# Reviewing a minibinder against a DHHA1 domain

The binder covers a surface where a short helix, several strands and their neighbouring loops meet, mixing hydrophobic patches with charged side chains. That surface belongs to a DHHA1 domain-containing protein from flowering plants (Mesangiospermae). All structures and binding effects here are computed, not measured, and may be mistaken.

Target: MQKAVKVATEMADTAIADGKAFCISPIDVGLDPAAAREAVVKVMEKKGLPIMVFSKDAVTNKAVVYAGVPVNGDTSKGLEVSEWLTAALGPIKGRCGKGKGGLAQGQGTHATHMKEAMDIATEFASMKLR

Starting binder, 89 residues in a helical fold: QNFSKLSDEEELDYAPEGFDLIFEEIDLSGKKLSSPKEIIKIIKRRFKKSKSLKDRIRYASAALFYLGPYLPFGDEEDEELEEFLEELQ

Predicted starting complex, target first:
Amino acid sequence: MQKAVKVATEMADTAIADGKAFCISPIDVGLDPAAAREAVVKVMEKKGLPIMVFSKDAVTNKAVVYAGVPVNGDTSKGLEVSEWLTAALGPIKGRCGKGKGGLAQGQGTHATHMKEAMDIATEFASMKLR
Amino acid sequence: QNFSKLSDEEELDYAPEGFDLIFEEIDLSGKKLSSPKEIIKIIKRRFKKSKSLKDRIRYASAALFYLGPYLPFGDEEDEELEEFLEELQ
């Protein structure tokens, strides 16, 4: 069973029940960017909402962050995945790639600040999706 | 360039670019990524084939940032991947 996909899906369901238009989810896949990507892609396919997942490795103090924003025309909400990810990566001293197709990924080296990163991700998406 | 001397900041600057290149090719080929070991194998292959210093730095940074010492070493392929990571360090 793919635990990361299940956790992210449950978090997305909670976000929807809470009336949110996006999902922020910690997941426990260490520094595995493929597992993080799968969780994002599957939740977007199933639920149709923007999602950002965070996974950290406490030993190395590193984190992987993966984000997706659905790219169909009805979801032109002003939330751009690269901007979203760049804002969230600040507290973990992270950098992100350019992304493609509404998907982007990044890494950070101050994973002890992951909670602050998730709070900023929430604030950023809340502002853009008003 | 001696890849073992990259600072953490230099590694972080180049690693996302390396992963962008990896994921772009995977998306174009339709191959599904299933494990960290498969990603590192792809990185190794692309690093060995690349003539561009810029791309070699990107691939090396992605490999070094990605926790190679956490890979399970249980077969011949794992030994080859460990050797690659040691070469970069």
């Amino acid at each position: 069973m793919q635990k990361a996909v299940k956790v992210a899906t449950e978090m997305a369901d909670t976000a929807i029940a809470d009336g949110k238009a996006f999902c922020i989810s910690p997941i426990d896949v260490g520094l595995d960017p493929a597992a993080a990507r799968e969780a994002v892609v599957k939740v977007m396919e199933k639920k149709g909402l923007p999602i950002m997942v965070f996974s950290k490795d406490a030993v190395t103090n590193k984190a992987v962050v993966y984000a997706g924003v659905p790219v169909n025309g009805d979801t032109s909400k002003g939330l751009e995945v690269s901007e979203w990810l760049t804002a969230a990566l600040g507290p973990i001293k992270g950098r992100c790639g350019k992304g493609k197709g509404g998907l982007a990924q990044g890494q950070g080296t101050h994973a002890t600040h992951m909670k602050e990163a998730m709070d900023i991700a929430t604030e950023f998406a809340s502002m853009k999706l008003r | 360039q001696n890849f073992s001397k990259l600072s953490d900041e230099e590694e972080l600057d180049y690693a996302p670019e390396g992963f962008d290149l990896i994921f772009e090719e995977i998306d174009l080929s339709g191959k599904k990524l299933s494990s960290p070991k498969e990603i590192i194998k792809i990185i190794k292959r692309r690093f060995k084939k690349s003539k561009s210093l810029k791309d070699r730095i990107r691939y090396a940074s992605a490999a070094l940032f990605y926790l190679g010492p956490y890979l399970p070493f249980g077969d011949e392929e794992d030994e080859e991947l460990e050797e690659f990571l040691e070469e970069l360090q």

Each round mutates the reference, the best design up to that point.

## The R37 contact and the L31 loop

Round 1. The predicted binding call for D27P/L64I is a loss. In the reference, binder D27 on helix 1 forms a salt bridge with target R37, while L64 on helix 3 only grazes target K62. The variant has no reliable pose. Proline removes the charge and may distort the helix, but the two mutations cannot be judged separately.

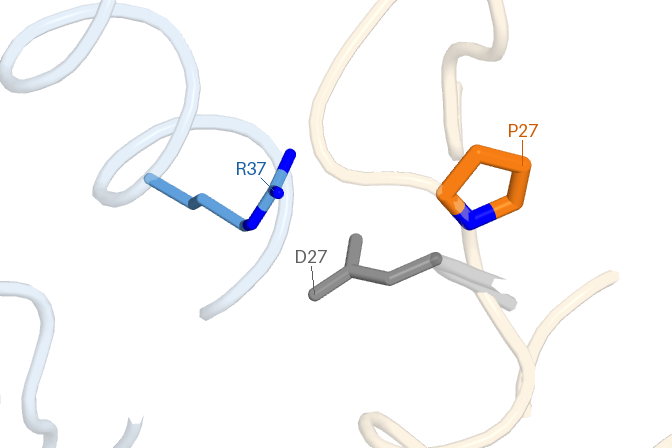
D27P beside target R37, overlaid on the reference pose, with the old side chain gray, the new one orange and target residues blue. Here and below, any dashes link polar atoms that lie close in one sampled model; the text follows the consensus of the predictions, so the two can differ.

Round 2. I'd call Y66I a predicted winner for binding, and it becomes the reference. The helix 3 tyrosine rests against target L31, D32 and P33, whereas isoleucine keeps only L31. Lost contacts do not explain a gain, though this spot may prefer a side chain without a hydroxyl.

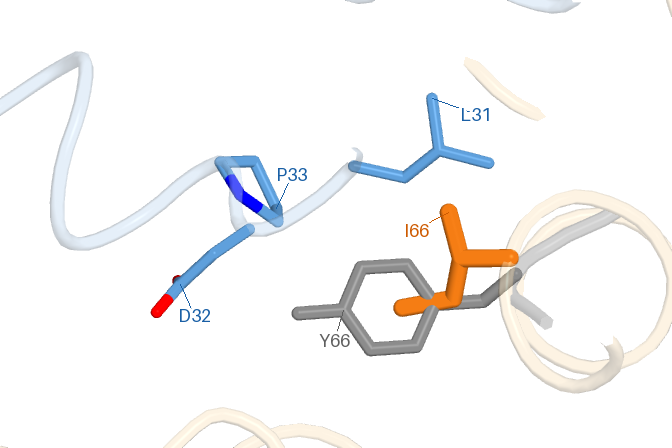
Y66I with target L31, D32 and P33.

## Helices 1 and 3 across the strands and loops

Round 3. The binder bearing L12Q/L64M is predicted to engage the target far less tightly than the reference. L12 on helix 1 lies against target R95, Q107 and T109, while L64 is marginal to the interface. No dependable pose emerges. Making the leucine at 12 polar is a plausible cause, although L64M may contribute.

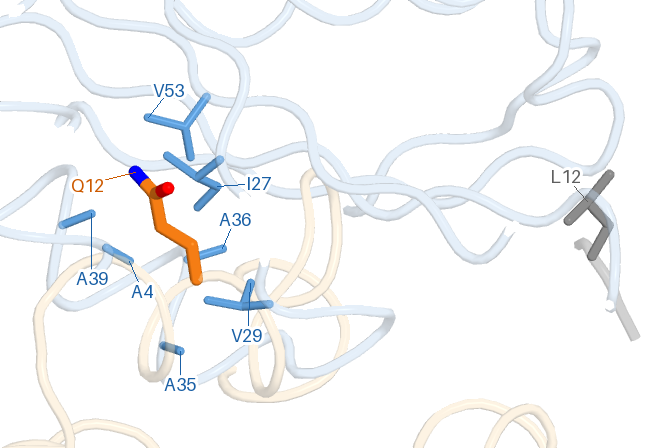
L12Q overlaid on the reference pose, with target A4, I27, V29, A35, A36, A39 and V53.

Round 4. Our model suggests that D13E/K32W severely hinders recognition of the target. Binder D13 on helix 1 pairs with target R95, and binder K32, in a loop, has no lasting contact. The mutations lengthen the acid and replace a charge with a bulky ring. Without a trustworthy pose, the cause stays open.

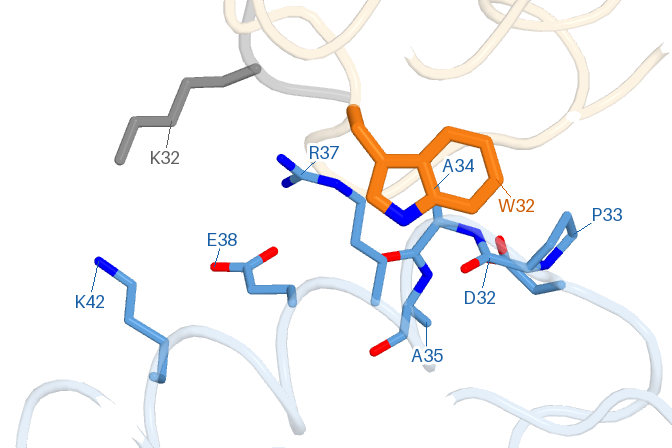
K32W overlaid on the reference pose, near target D32, P33, A34, R37 and K42.

Round 5. For D27S/F65Q/Y70V, the computed binding call is greatly weakened relative to the reference. Binder D27 supplies the bridge to target R37. On helix 3, F65 sits against target K62 and Q107, and Y70 brushes target L31. The variant finds no reliable placement, perhaps because an acid and two aromatic rings disappear together.

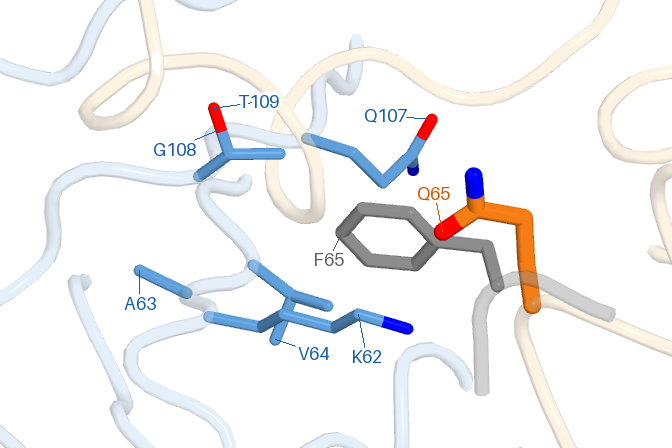
F65Q overlaid on the reference pose, near target K62, V64 and Q107.

Round 6. In the D8E variant, predicted recognition of the target is far poorer than in the reference. Binder D8 on helix 1 has no persistent target contact, and glutamate keeps its charge, yet the pose becomes uncertain. The contacts offer no explanation.

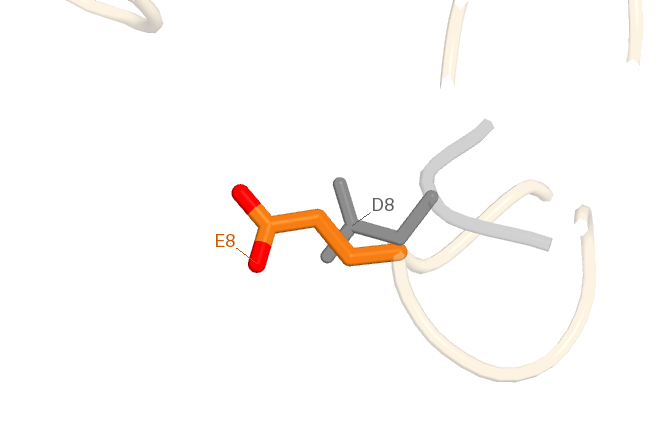
D8E, with no target residue close enough to draw.

Round 7. The predicted call for D20T/P69I is a large loss of binding. Binder D20 on helix 1 rests on target G97 and hydrogen-bonds to Q105 and the K98 backbone. P69 on helix 3 meets target L31, D57 and T60. The variant cannot be placed with confidence. Threonine may fail to replace the carboxylate's bonds, or isoleucine may fit poorly where the compact proline sits.

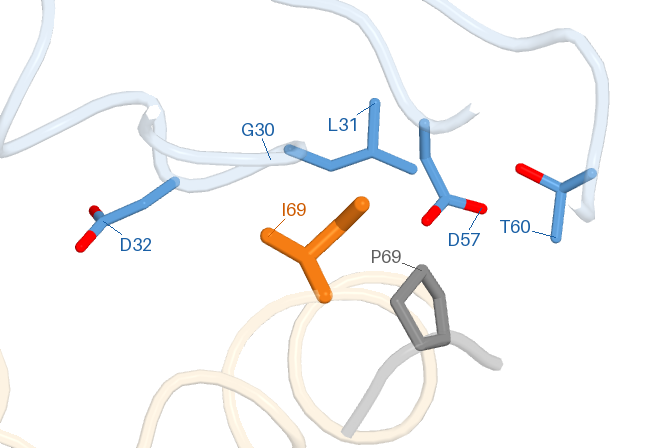
P69I overlaid on the reference pose, near target L31, D57 and T60.

Round 8. I'd call P16V/I39L a winner for predicted binding, and both mutations carry forward. On helix 1, V16 keeps the proline's contact with target R95 and its backbone hydrogen bond to Q105, while exchanging C96 for Q107. On helix 2, L39 keeps target P33 but gives up A34.

Binder E9 and D13 now pack against target R95 and L12 reaches G94, although P69 leaves T60. Removing proline may let helix 1 settle more closely, but neither mutation is tested alone.

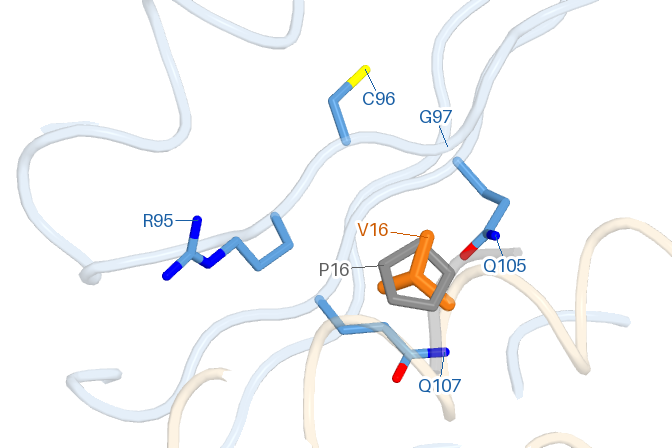
P16V with target R95, C96, G97, Q105 and Q107.

## Around the L31 loop and K62

Round 9. The binder bearing D8E/L33I/I66F is expected to engage the target more tightly, and becomes the reference. E8 still has no steady contact, and the loop residue I33 touches target A34 as leucine does. F66 lies against target L31 and D32, where isoleucine only skims L31. Elsewhere, binder E9 and P36 lose their packing on target R95 and D32 respectively, and F65 loses its backbone bond to target K62.

The ring at 66 may account for the gain, though it is not isolated here. D8E, harmful alone in round 6, is tolerated in this combination.

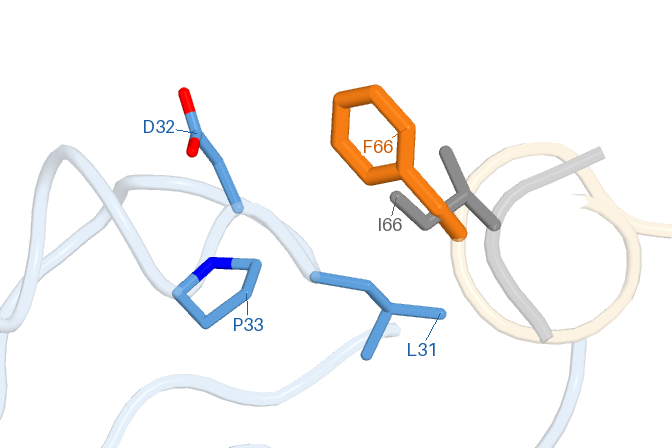
I66F with target L31, D32 and P33.

Round 10. Our model suggests that I40G/I42L enhances recognition, so this variant takes over as the reference. Neither helix 2 position holds a steady target contact before or after, so the effect is presumably indirect. Binder F23 gains packing on target Q105, F65 regains its backbone bond to K62, and Y70 hydrogen-bonds to the V29 backbone. Binder K32 also no longer sits close to the like-charged target K42.

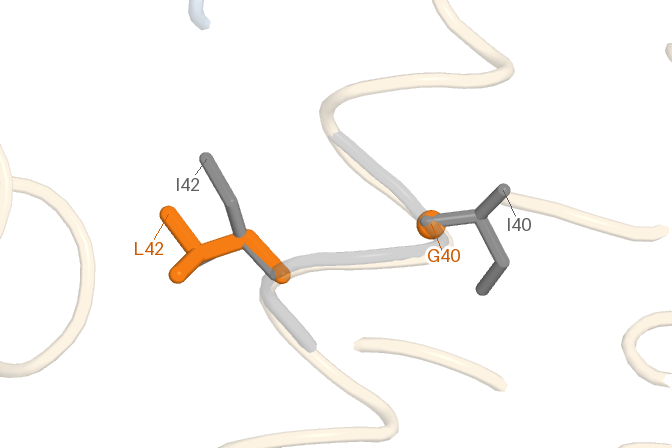
I40G and I42L, with no target residue near enough to draw.

Round 11. For S34K/F65L, the computed binding call is weakened. Loop residue S34 just reaches target M1, while lysine makes no lasting contact. L65 keeps target K62 and Q107 but loses the phenylalanine's contact with L31 and its backbone bond to K62. Binder Y70 gains packing on target D32 but loses its bond to the L31 backbone. Leucine may be too small to span this patch, though S34K could share the blame.

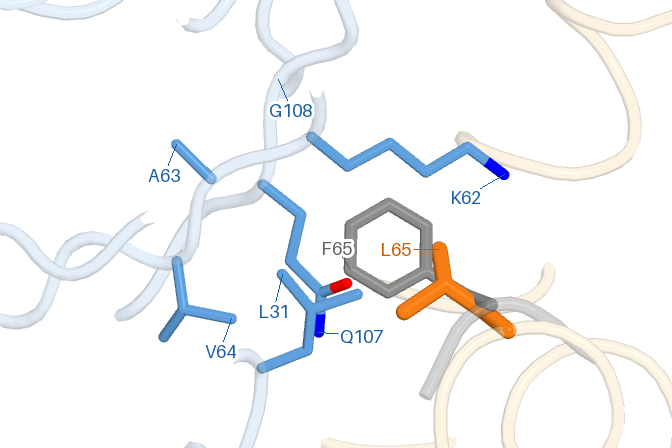
F65L near target L31, K62, V64 and Q107.

## Charged and aromatic contacts

Round 12. In the D13E variant, predicted recognition is about equal to that of the reference, which stays in place. Aspartate packs against target R95 and forms a salt bridge with it, whereas glutamate hardly reaches it. That bridge therefore seems dispensable here. The result also casts suspicion on K32W in round 4, although the reference has since changed.

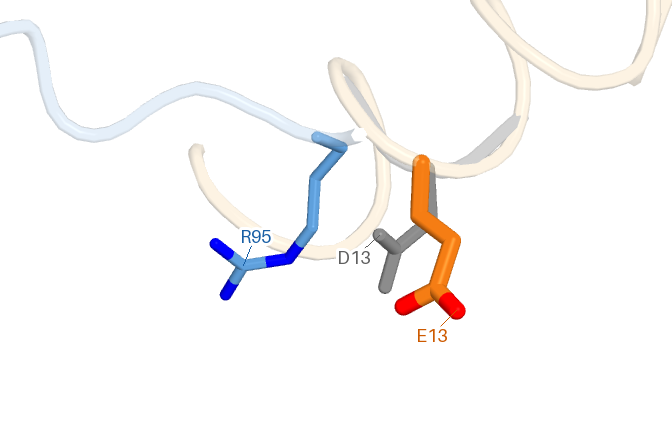
D13E beside target R95.

Round 13. The predicted binding call for D20Y/F23R/L39F is a heavy loss. In the reference, binder D20 bonds to target K98 and Q105, and L39 touches target P33. F23 on helix 1 nestles among target P33, A34, R37, Y66 and Q105. No credible pose results. Arginine could repel target R37, and the new rings at 20 and 39 could crowd the interface.

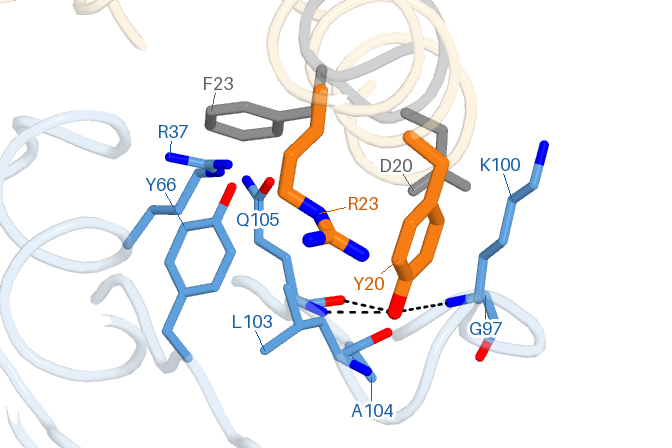
F23R and D20Y overlaid on the reference pose, near target R37, Y66, G97 and Q105.

Round 14. I'd call F65D a predicted loser for binding. Aspartate forms a salt bridge with target K62 but gives up the packing on L31, K62 and Q107, along with the backbone bond. Binder F19 also leaves target Q107, while F66 gains P33. This single mutation suggests that broad nonpolar coverage is worth more here than a charge pair.

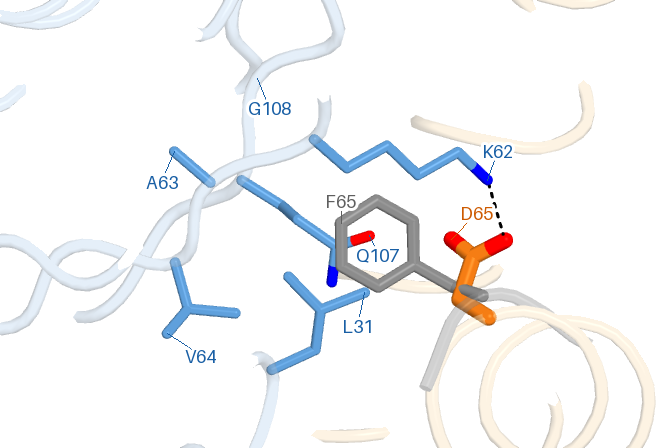
F65D near target L31, K62, V64 and Q107.

Round 15. The binder bearing E9R/F23V/D27S is modelled as engaging the target far less tightly. On helix 1, E9 lightly touches target R95, and arginine puts a like charge beside it. V23 keeps only target R37 from the phenylalanine's broad footprint, and S27 reduces the R37 salt bridge to a hydrogen bond. Binder Y70 also loses its bond to the target D32 backbone. A new bridge from binder E24 to target K100 apparently cannot compensate, and any of the mutations could contribute.

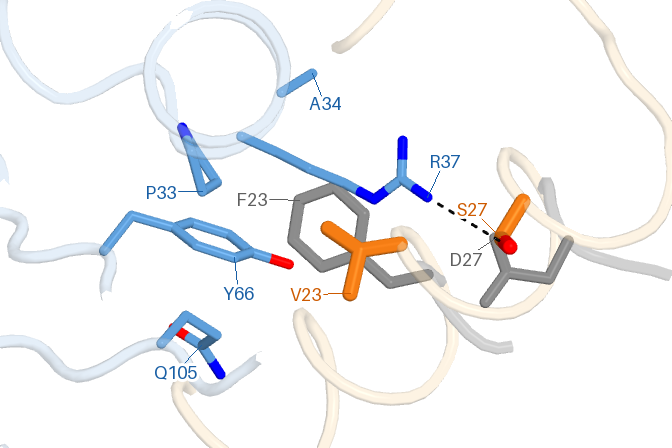
F23V and D27S with target P33, A34, R37, Y66 and Q105.

Round 16. Our model suggests that F66L hinders recognition. Phenylalanine rests on target L31 and D32, while leucine only brushes them and P33. Binder P36 gains target D32, but F23 loses Q105, and the hydrogen bonds from F65 to K62 and Y70 to L31 disappear. The ring probably helps seat helix 3, though tyrosine's showing in round 2 indicates that not every aromatic will do.

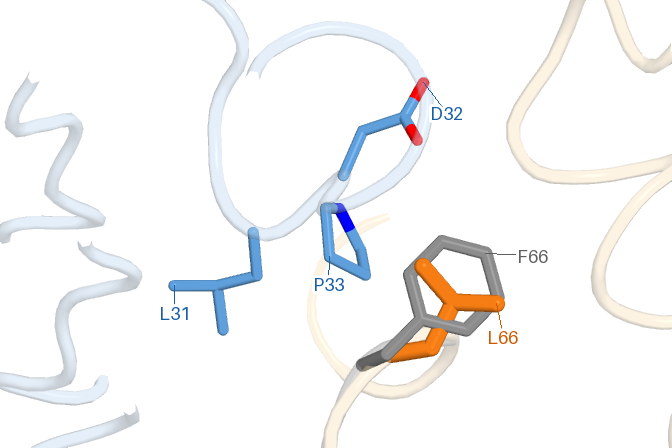
F66L with target L31, D32 and P33.

## The whole interface

The best design comes from round 10 and carries D8E/P16V/L33I/I39L/I40G/I42L/Y66F. It is predicted to bind far better than the start, with a confidently modelled interface.

Final binder: QNFSKLSEEEELDYAVEGFDLIFEEIDLSGKKISSPKELGKLIKRRFKKSKSLKDRIRYASAALFFLGPYLPFGDEEDEELEEFLEELQ

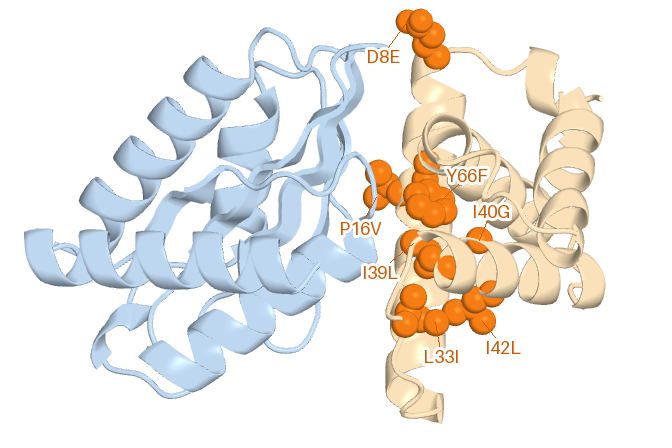
The final complex, with the target pale blue, the binder pale orange and side chains that differ from the start as orange spheres.

Along binder helix 1, the predictions favor nonpolar L12, V16 and F19 against the target's R95 and Q107 surface, and a broad ring at 23 between target P33, R37 and Y66. They also favor keeping D20 for hydrogen bonds to target K98 and Q105, and D27 opposite R37. Binder L39 adds nonpolar contact with target P33. These preferences rest on combined mutations or modelled contacts. Position 13 accepts either acid in the final design.

The most direct evidence is on helix 3, where the predictions favor phenylalanine at 65 over aspartate, and at 66 over leucine. Together these rings cover target L31, D32, K62 and Q107. Beside them, binder P69 meets target D57, and Y70 hydrogen-bonds to the backbone of target V29, L31 and D32.

The predictions argue against shrinking the rings at 23, 65 or 66, trading their packing for charge, or placing positive side chains beside target R37 or R95.